Tuning a nanobody against an archaeal ParE toxin

The target is the ParE toxin of an archaeal parDE type II toxin-antitoxin system: MPDERIRKVVFLDKKVEAAYLKLADATSEEQRLHSQLEEAFKELKKSNERGIKIPSKLWPKEYARLGIDNLWKYDMDNGWRLIYTLSGDKIEVMVIILEWFGHKEYAKRFGYKVG

The starting nanobody, numbered sequentially like the target: EVQLVESGGGLVQTGDSLRLSCAASGSIDDTYNVAWFRQAPGKQRELVARVFSANAPEYADFAKVRFTISRDTAKQTVYLQMSSLRPEDTAVYYCAVFEGFSPYWGQGTQVTVSS

Backbone model:
């Protein structure tokens, strides 16, 4: 069911934001990825349960350094995955965009051969 | 390469305010994620506050009402304004600047709050 909290999308930092914006003016394939990310952001702003929570025992060490307590993925077309974390309270939720990967890079980051 | 030096800590009484400063040497700009962490004796280091893109702050529950994080990129400085201090806020406070997922840490500044 939809969450009544106000939801907004923010980026981890300006480098991630710039990488997203740059896709819009790049190759046709990159513009498609931009569109998929834009749709993912719209879906994540609607309510919770649009992505899949990643158990903490499965987190790559890179994310643990941030001091976050939750990690999520959102599956997109062609094996792309968006990685994000949530922060908020009873009235507002921030969806914090960390990075995105194609299938090969996602498997490498998460040690897919182990699991 | 970024080097960070925290200042503004000290011994204060319950209810007092303190402003912590974190001076950065080296070039940082608004492309970096900036944060304050703290570590009390016998406890693990924990997030106090962070600023994501678009100056969107995140706070730990204990800090949400009483603390404010900010930065002045022109001065290469990150601040933590603390008010209504309590004995449980006693800790070493660390400034962190993240290049992606890679933190640069300061040496810390001691805050001690007496009853």
């Amino acid at each position: 069911m939809p969450d009544e909290r106000i939801r907004k999308v923010v980026f981890l930092d300006k480098k991630v934001e710039a990488a997203y914006l740059k896709l819009a003016d790049a190759t046709s394939e990159e513009q498609r990825l931009h569109s998929q990310l834009e749709e993912a952001f719209k879906e994540l702003k609607k309510s919770n349960e649009r992505g899949i929570k990643i158990p903490s025992k499965l987190w790559p060490k890179e994310y643990a350094r941030l001091g976050i307590d939750n990690l999520w993925k959102y599956d997109m077309d062609n094996g792309w995955r968006l990685i994000y974390t949530l922060s908020g309270d009873k009235i507002e939720v921030m969806v914090i965009i960390l990075e995105w990967f194609g299938h090969k890079e996602y498997a490498k980051r998460f040690g897919y051969k182990v699991g | 390469e970024v080097q960070l030096v925290e200042s503004g800590g000290g011994l204060v009484q319950t209810g007092d305010s303190l402003r912590l400063s974190c001076a950065a040497s080296g070039s940082i700009d608004d492309t970096y994620n900036v944060a304050w962490f703290r570590q009390a004796p016998g406890k693990q280091r924990e997030l106090v506050a962070r600023v994501f893109s678009a100056n969107a702050p995140e706070y730990a529950d204990f800090a949400k009402v009483r603390f404010t994080i900010s930065r002045d990129t022109a001065k290469q400085t990150v601040y933590l304004q603390m008010s209504s201090l309590r004995p449980e806020d006693t800790a070493v406070y660390y400034c962190a600047v993240f290049e992606g997922f890679s933190p640069y840490w300061g040496q810390g500044t001691q805050v001690t709050v007496s009853s």

All structures and binding outcomes here are computed predictions, not measurements.

What does p.Asn33Tyr do to the starting nanobody, our first reference? In CDR1, Asn33 hydrogen-bonds to the backbone of the toxin's Leu12.

Prediction: The mutant ranks worse. Tyrosine lies against the toxin's Leu12 and Leu66 and bonds to the Leu66 backbone, while binder Arg50 loses its bond there and binder Asp30 loses its salt bridge. The bulky ring may unsettle its neighbors.

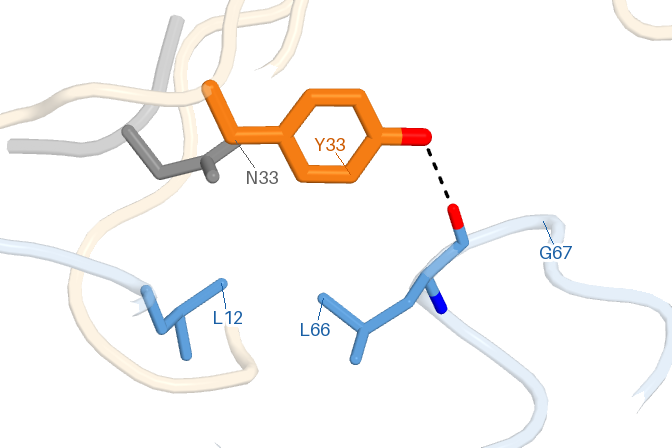
The change p.Asn33Tyr near toxin Leu12, Leu66 and Gly67, with the old side chain gray, the new one orange and target residues blue. Throughout, dashed lines are the polar contacts of just the one model drawn; a bond that most other predictions lack is treated as absent in the text.

How does p.Glu58Met fare? This CDR2 glutamate rests against the toxin's Ser87 and hydrogen-bonds to it.

Prediction: Predicted affinity rises, and this mutant becomes the reference. Methionine gives up the hydrogen bond but touches both Ser87 and Ile68 of the toxin, and binder Leu47 now meets toxin Gly67. A flexible, nonpolar chain probably suits this partly greasy surface better than a charge.

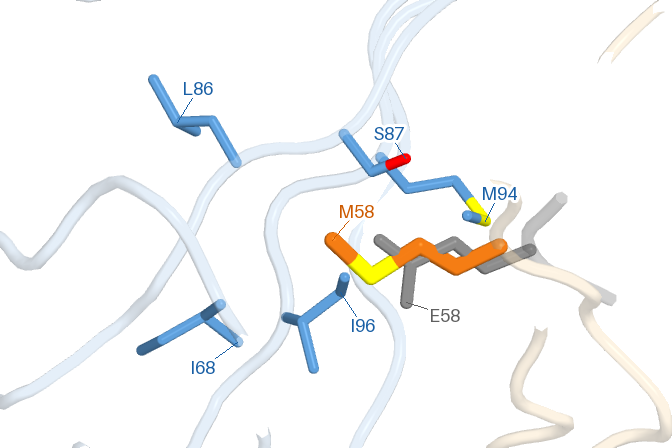
The change p.Glu58Met with toxin Ile68, Leu86, Ser87, Met94 and Ile96.

What happens with p.Asp30Ser and p.Gly100Leu together? Asp30 in CDR1 forms a salt bridge with the toxin's Lys14, while Gly100 in CDR3 grazes its Leu12, Asp13 and Leu66.

Prediction: The pair is predicted to be severely damaging. No reliable complex emerges. Leucine may not fit where glycine sat, but the two changes cannot be separated.

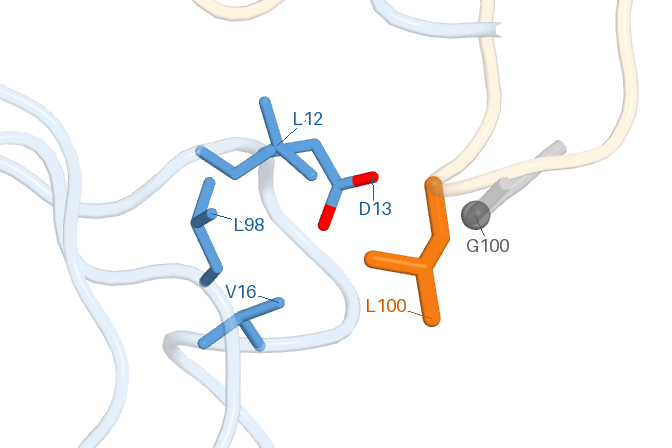
The change p.Gly100Leu near toxin Leu12, Asp13, Val16 and Leu98.

What about p.Thr31Ser with p.Pro103Gly? Thr31 in CDR1 leans on the toxin's Lys15, and Pro103 in CDR3 on its Arg65.

Prediction: This mutant is far inferior by the score. Serine only brushes toxin Asp13 and Lys14, glycine makes no lasting contact, and binder Phe101 loses touch with toxin Leu98. Smaller side chains cover less surface, and removing proline may also loosen CDR3.

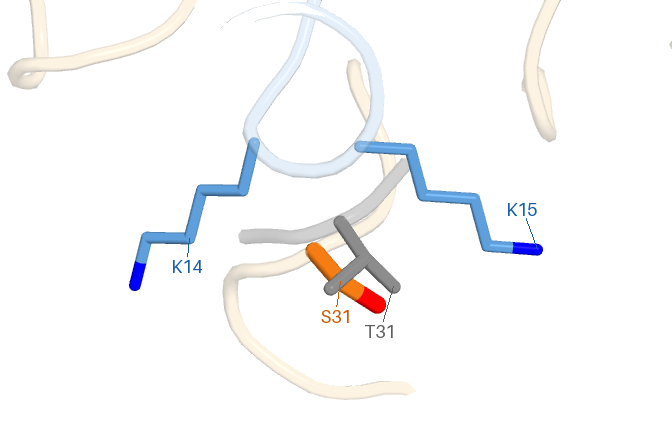
The change p.Thr31Ser beside toxin Lys14 and Lys15.

How do p.Thr31Asp and p.Pro103Met do at the same positions, where threonine meets toxin Lys15 and proline meets toxin Arg65?

Prediction: The mutant is much less likely to bind, by the model. Its placement is too uncertain to read contacts from. Both mutants at these positions remove Thr31 and Pro103, so either residue, or both, may matter.

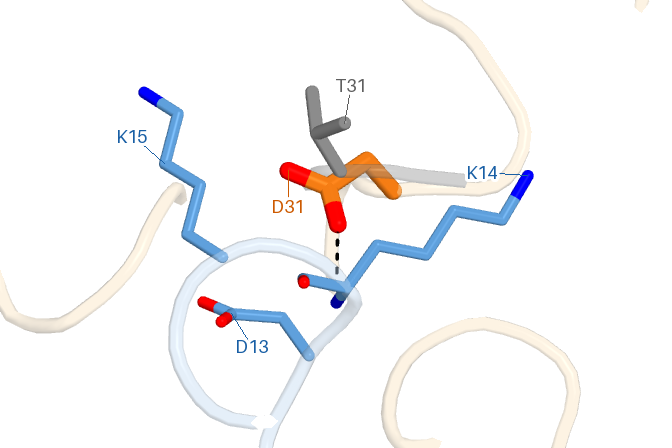
The change p.Thr31Asp beside toxin Asp13, Lys14 and Lys15.

What comes of p.Asp30Gln with p.Phe52Leu? Asp30 pairs with the toxin's Lys14, and Phe52 in CDR2 sits on its Leu12 and Ile96.

Prediction: The combination is predicted to be advantageous and becomes the reference. Glutamine still touches Lys14, without the salt bridge. Leucine reaches toxin Val10 and Met94 as well as Leu12 and Ile96, and binder Met58 now meets Ile96 too. A branched chain may fit this hydrophobic patch better than a flat ring, though neither change is tested alone.

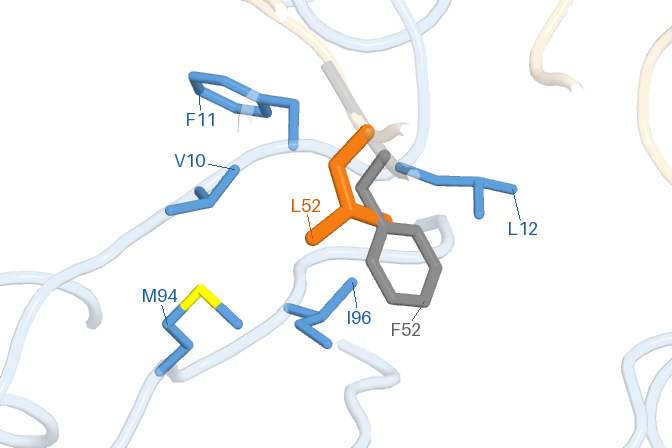
The change p.Phe52Leu among toxin Val10, Phe11, Leu12, Met94 and Ile96.

Where do p.Gln30Asp and p.Ser53Asp lead? Gln30 touches the toxin's Lys14. Ser53 in CDR2 pairs backbone to backbone with toxin Phe11 and Leu12, makes a further hydrogen bond to the Phe11 backbone and contacts Asp13.

Prediction: The mutant ranks better and takes over as the reference. The restored Asp30 hardly reaches Lys14. Asp53 keeps the backbone pairing and adds contact with toxin Glu17, although their like charges should repel. These contacts do not readily explain the gain.

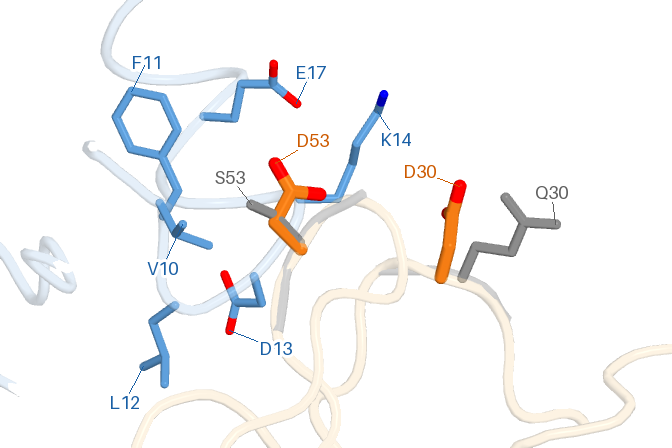
The changes p.Ser53Asp and p.Gln30Asp with toxin Val10, Phe11, Leu12, Asp13, Lys14 and Glu17.

What is the effect of p.Arg50Asp with p.Tyr59Thr, both in CDR2? Arg50 lies against the toxin's Leu66 and hydrogen-bonds to its backbone, while Tyr59 skims toxin Ser87.

Prediction: Predicted affinity falls sharply. The model finds no dependable arrangement. A short, negative side chain seems ill suited to covering Leu66, though losing the tyrosine could contribute.

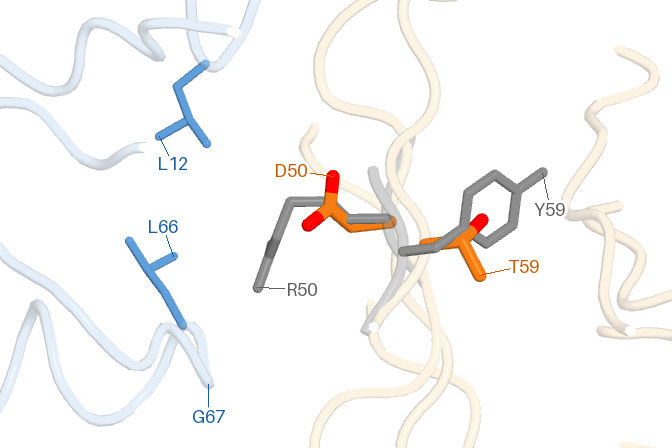
The changes p.Arg50Asp and p.Tyr59Thr, overlaid on the reference pose, with toxin Leu12, Leu66 and Gly67.

And p.Asp30Glu with p.Asp53Asn? Asp30 is at the fringe of the toxin's Lys14, and Asp53 holds the backbone pairing with Phe11 and Leu12, close to toxin Glu17.

Prediction: The rank is about the same, so the reference stays. Glu30 forms a salt bridge with Lys14. Asn53 keeps the pairing and hydrogen-bonds to Glu17 and the Lys14 backbone, while binder Asn33 loses a bond to toxin Asp13. The new polar contacts may do little more than replace bonds to water.

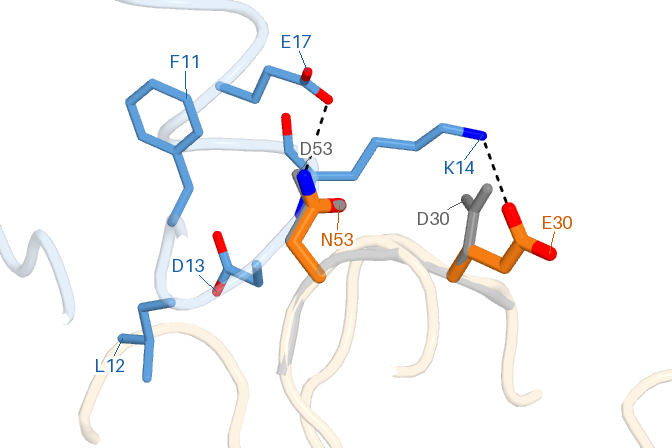
The changes p.Asp53Asn and p.Asp30Glu with toxin Phe11, Leu12, Asp13, Lys14 and Glu17.

What does p.Pro57Ile bring? This CDR2 proline makes only glancing contact with the toxin's Met94.

Prediction: The change is predicted to be tolerated, with no gain, and is not kept. Isoleucine is just as distant from Met94, so the position probably matters little to the interface. A new salt bridge between binder Asp53 and toxin Lys14 does not lift the rank.

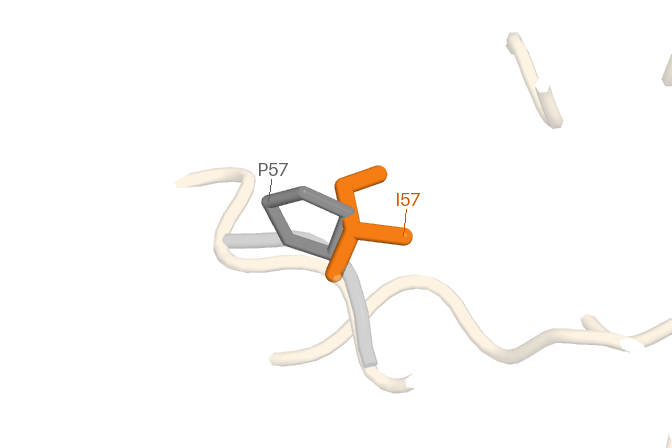
The change p.Pro57Ile, with no toxin residue near enough to be drawn.

How does p.Leu52Glu compare? Leu52 nestles among the toxin's Val10, Leu12, Met94 and Ile96.

Prediction: It ranks far worse. No trustworthy binding mode remains, and here a single change is responsible. The likely cause is the cost of stripping water from a carboxylate and burying it among nonpolar side chains.

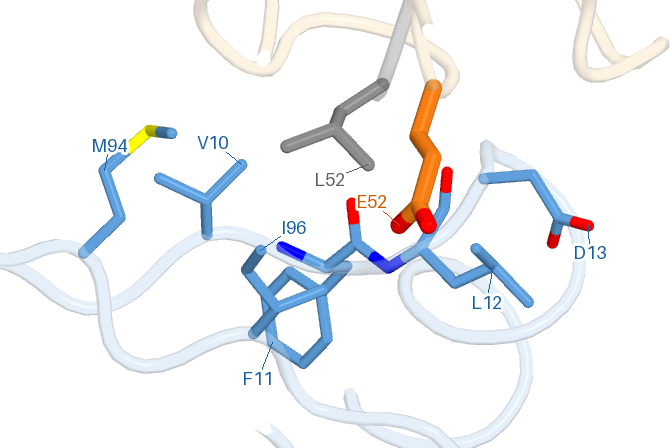
The change p.Leu52Glu, overlaid on the reference pose, with toxin Val10, Phe11, Leu12, Asp13, Met94 and Ile96.

What follows from p.Asp30Glu with p.Arg50Tyr? Asp30 just reaches the toxin's Lys14, and Arg50 covers its Leu66 and bonds to that residue's backbone.

Prediction: Predicted affinity holds about level, and the reference is unchanged. Glu30 stays marginal. Tyr50 drops the hydrogen bond but contacts both Leu12 and Leu66 of the toxin, and binder Asn33 shifts its bond from toxin Asp13 to the Leu12 backbone. Covering Leu66 may count for more at position 50 than positive charge does.

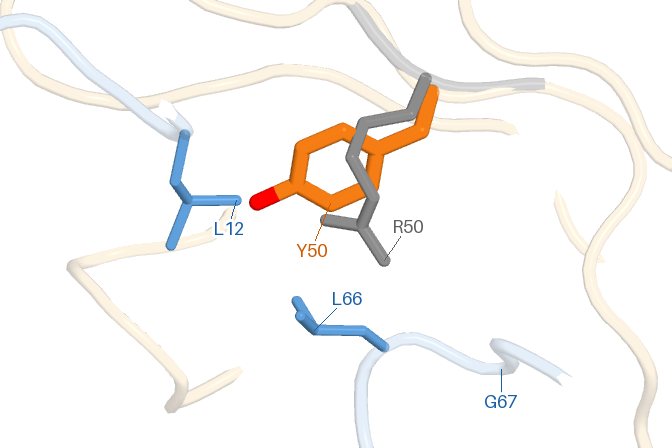
The change p.Arg50Tyr near toxin Leu12, Leu66 and Gly67.

How do p.Asn33Arg and p.Ser102Thr play out? Asn33 now touches the toxin's Leu12 and hydrogen-bonds to its Asp13, while Ser102 in CDR3 brushes its Arg65.

Prediction: By the model, this mutant is far less likely to bind. It has no well-defined position on the toxin. Arginine may be too large for position 33, as tyrosine seemed to be, though threonine's share is unknown.

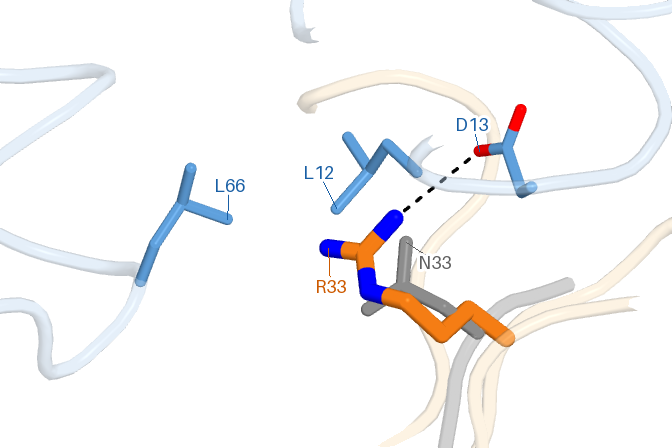
The change p.Asn33Arg near toxin Leu12, Asp13 and Leu66.

What about p.Leu52Trp with p.Phe101Met? Leu52 contacts the toxin's Val10, Leu12, Met94 and Ile96. Phe101 in CDR3 sits among toxin Leu12, Glu62, Tyr63, Leu66, Leu98 and Glu99.

Prediction: By the score, the mutant is greatly inferior. Tryptophan loses Val10 and Met94, and methionine loses Leu12 and Leu98 despite gaining a backbone bond to toxin Arg65. Binder Asp53 also loses its pairing with Leu12. Both hydrophobic sites appear less well filled, and either could account for the drop.

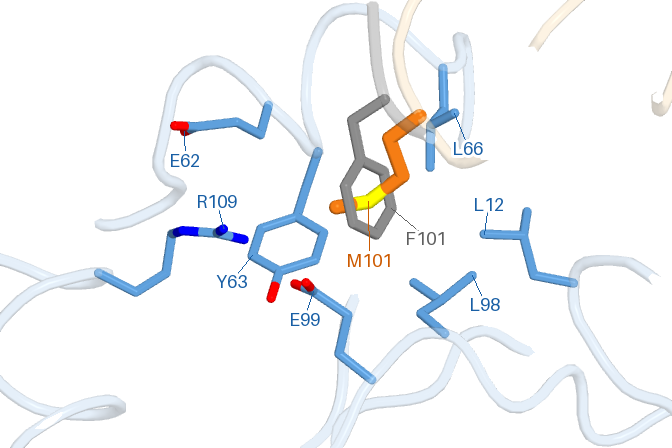
The change p.Phe101Met among toxin Leu12, Glu62, Tyr63, Leu66, Leu98, Glu99 and Arg109.

What do p.Asp53Trp and p.Gly100Tyr do? Asp53 pairs with the backbone of the toxin's Phe11 and Leu12, and Gly100 lightly touches Leu12.

Prediction: Together they are predicted to be highly damaging. Tryptophan contacts toxin Asp13, Lys14 and Glu17 and hydrogen-bonds to Glu17, but the backbone pairing is gone. Tyrosine only grazes toxin Lys15. Either ring could be pushing the nanobody away from the toxin's strand.

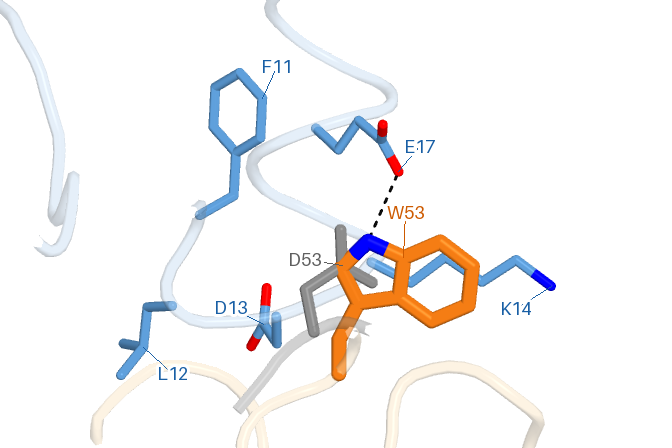
The change p.Asp53Trp with toxin Phe11, Leu12, Asp13, Lys14 and Glu17.

How does p.Ser102Trp fare? Ser102 has only faint contact with the toxin's Arg65.

Prediction: The mutant ranks about level with the reference, which stays. Tryptophan lies against Arg65, a common partner for aromatic rings. There is evidently room here, but the contact may be too exposed to add much.

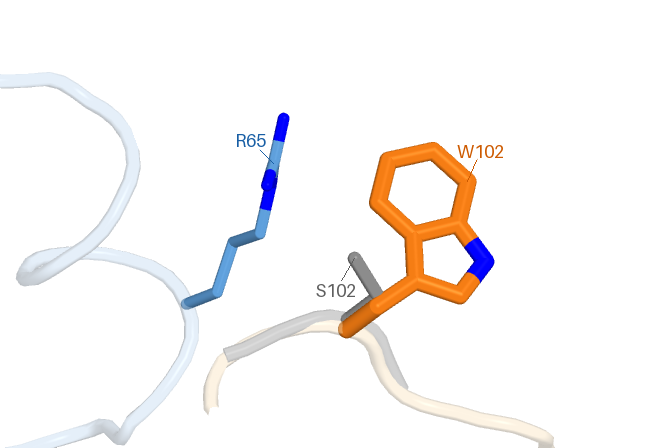
The change p.Ser102Trp beside toxin Arg65.

What happens with p.Leu52Phe and p.Ala56Gly? Leu52 spans the toxin's Val10, Leu12, Met94 and Ile96, and Ala56 in CDR2 skims Val10.

Prediction: Predicted affinity falls steeply. Phenylalanine keeps only Leu12 and Ile96, glycine just brushes Met94, and binder Asn33 loses its contacts with toxin Leu12 and Asp13. This fits a preference for leucine at position 52, but earlier references carried phenylalanine, so added flexibility from glycine may share the blame.

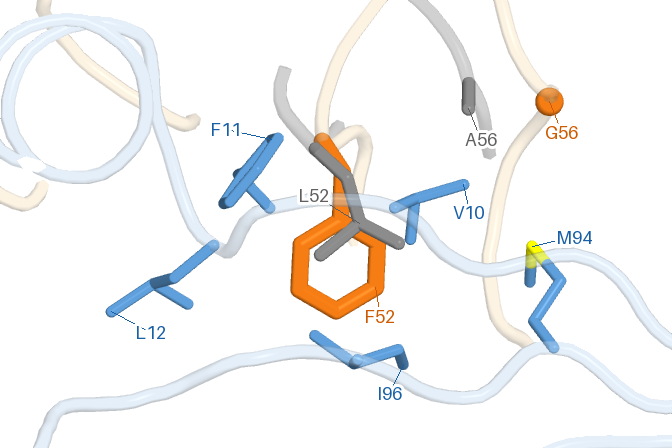
The changes p.Leu52Phe and p.Ala56Gly with toxin Val10, Phe11, Leu12, Met94 and Ile96.

What is the result of p.Arg50Ile with p.Phe101Lys? Arg50 covers the toxin's Leu66, and Phe101 fills the site lined by toxin Leu12, Glu62, Tyr63, Leu66, Leu98 and Glu99.

Prediction: The mutant ranks much worse. The model cannot settle on a complex. Despite the nearby glutamates, lysine is probably a poor substitute for a ring among leucines, and isoleucine may be too short to replace arginine. Their effects cannot be told apart.

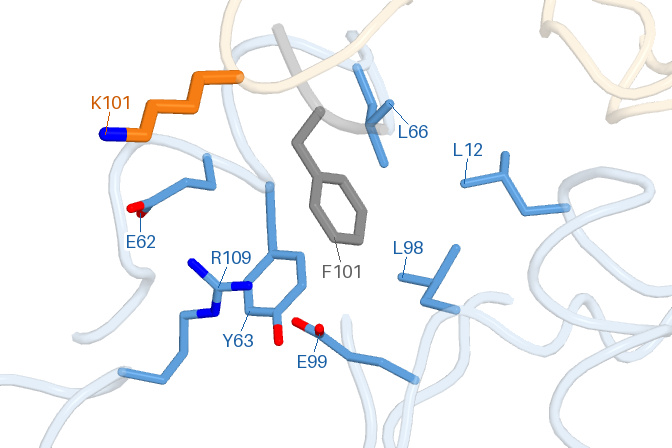
The change p.Phe101Lys, overlaid on the reference pose, with toxin Leu12, Glu62, Tyr63, Leu66, Leu98, Glu99 and Arg109.

The best design overall carries p.Phe52Leu, p.Ser53Asp and p.Glu58Met, with position 30 back at its original aspartate. It ranks far better than the start, and its interface is predicted with confidence. Its sequence is: EVQLVESGGGLVQTGDSLRLSCAASGSIDDTYNVAWFRQAPGKQRELVARVLDANAPMYADFAKVRFTISRDTAKQTVYLQMSSLRPEDTAVYYCAVFEGFSPYWGQGTQVTVSS

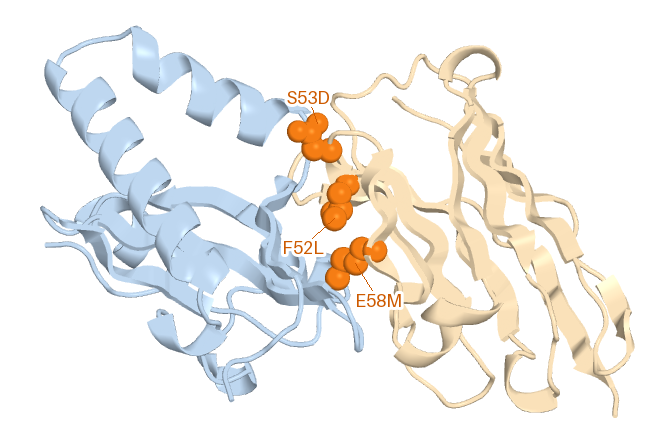
The whole final complex, with the toxin pale blue, the nanobody pale orange and side chains that differ from the start as orange spheres.

For this toxin, the predictions favor close-fitting nonpolar contacts around its Leu12 and Leu66. On the binder, that means leucine at 52 against toxin Val10, Leu12, Met94 and Ile96, methionine at 58 by toxin Ser87 and Ile96, and phenylalanine at 101 between the toxin's Tyr63, Leu66 and Leu98. Binder position 50 seems to need a large side chain, such as arginine or tyrosine, over toxin Leu66, which binder Phe37 and Phe98 also contact.

The predictions also favor a compact polar residue at binder position 53, such as aspartate or asparagine, that preserves backbone pairing with toxin Phe11 and Leu12, along with the small asparagine at 33. Binder positions 30, 57 and 102 allow some variation, but extra salt bridges to toxin Lys14 bring no predicted gain.

The clearest things to avoid in the binder are a buried negative charge at 52 and bulk at 33. On weaker evidence from paired changes, the predictions also disfavor rings at 52 and 53, large residues in place of Gly100, and replacing Thr31, Phe101 or Pro103.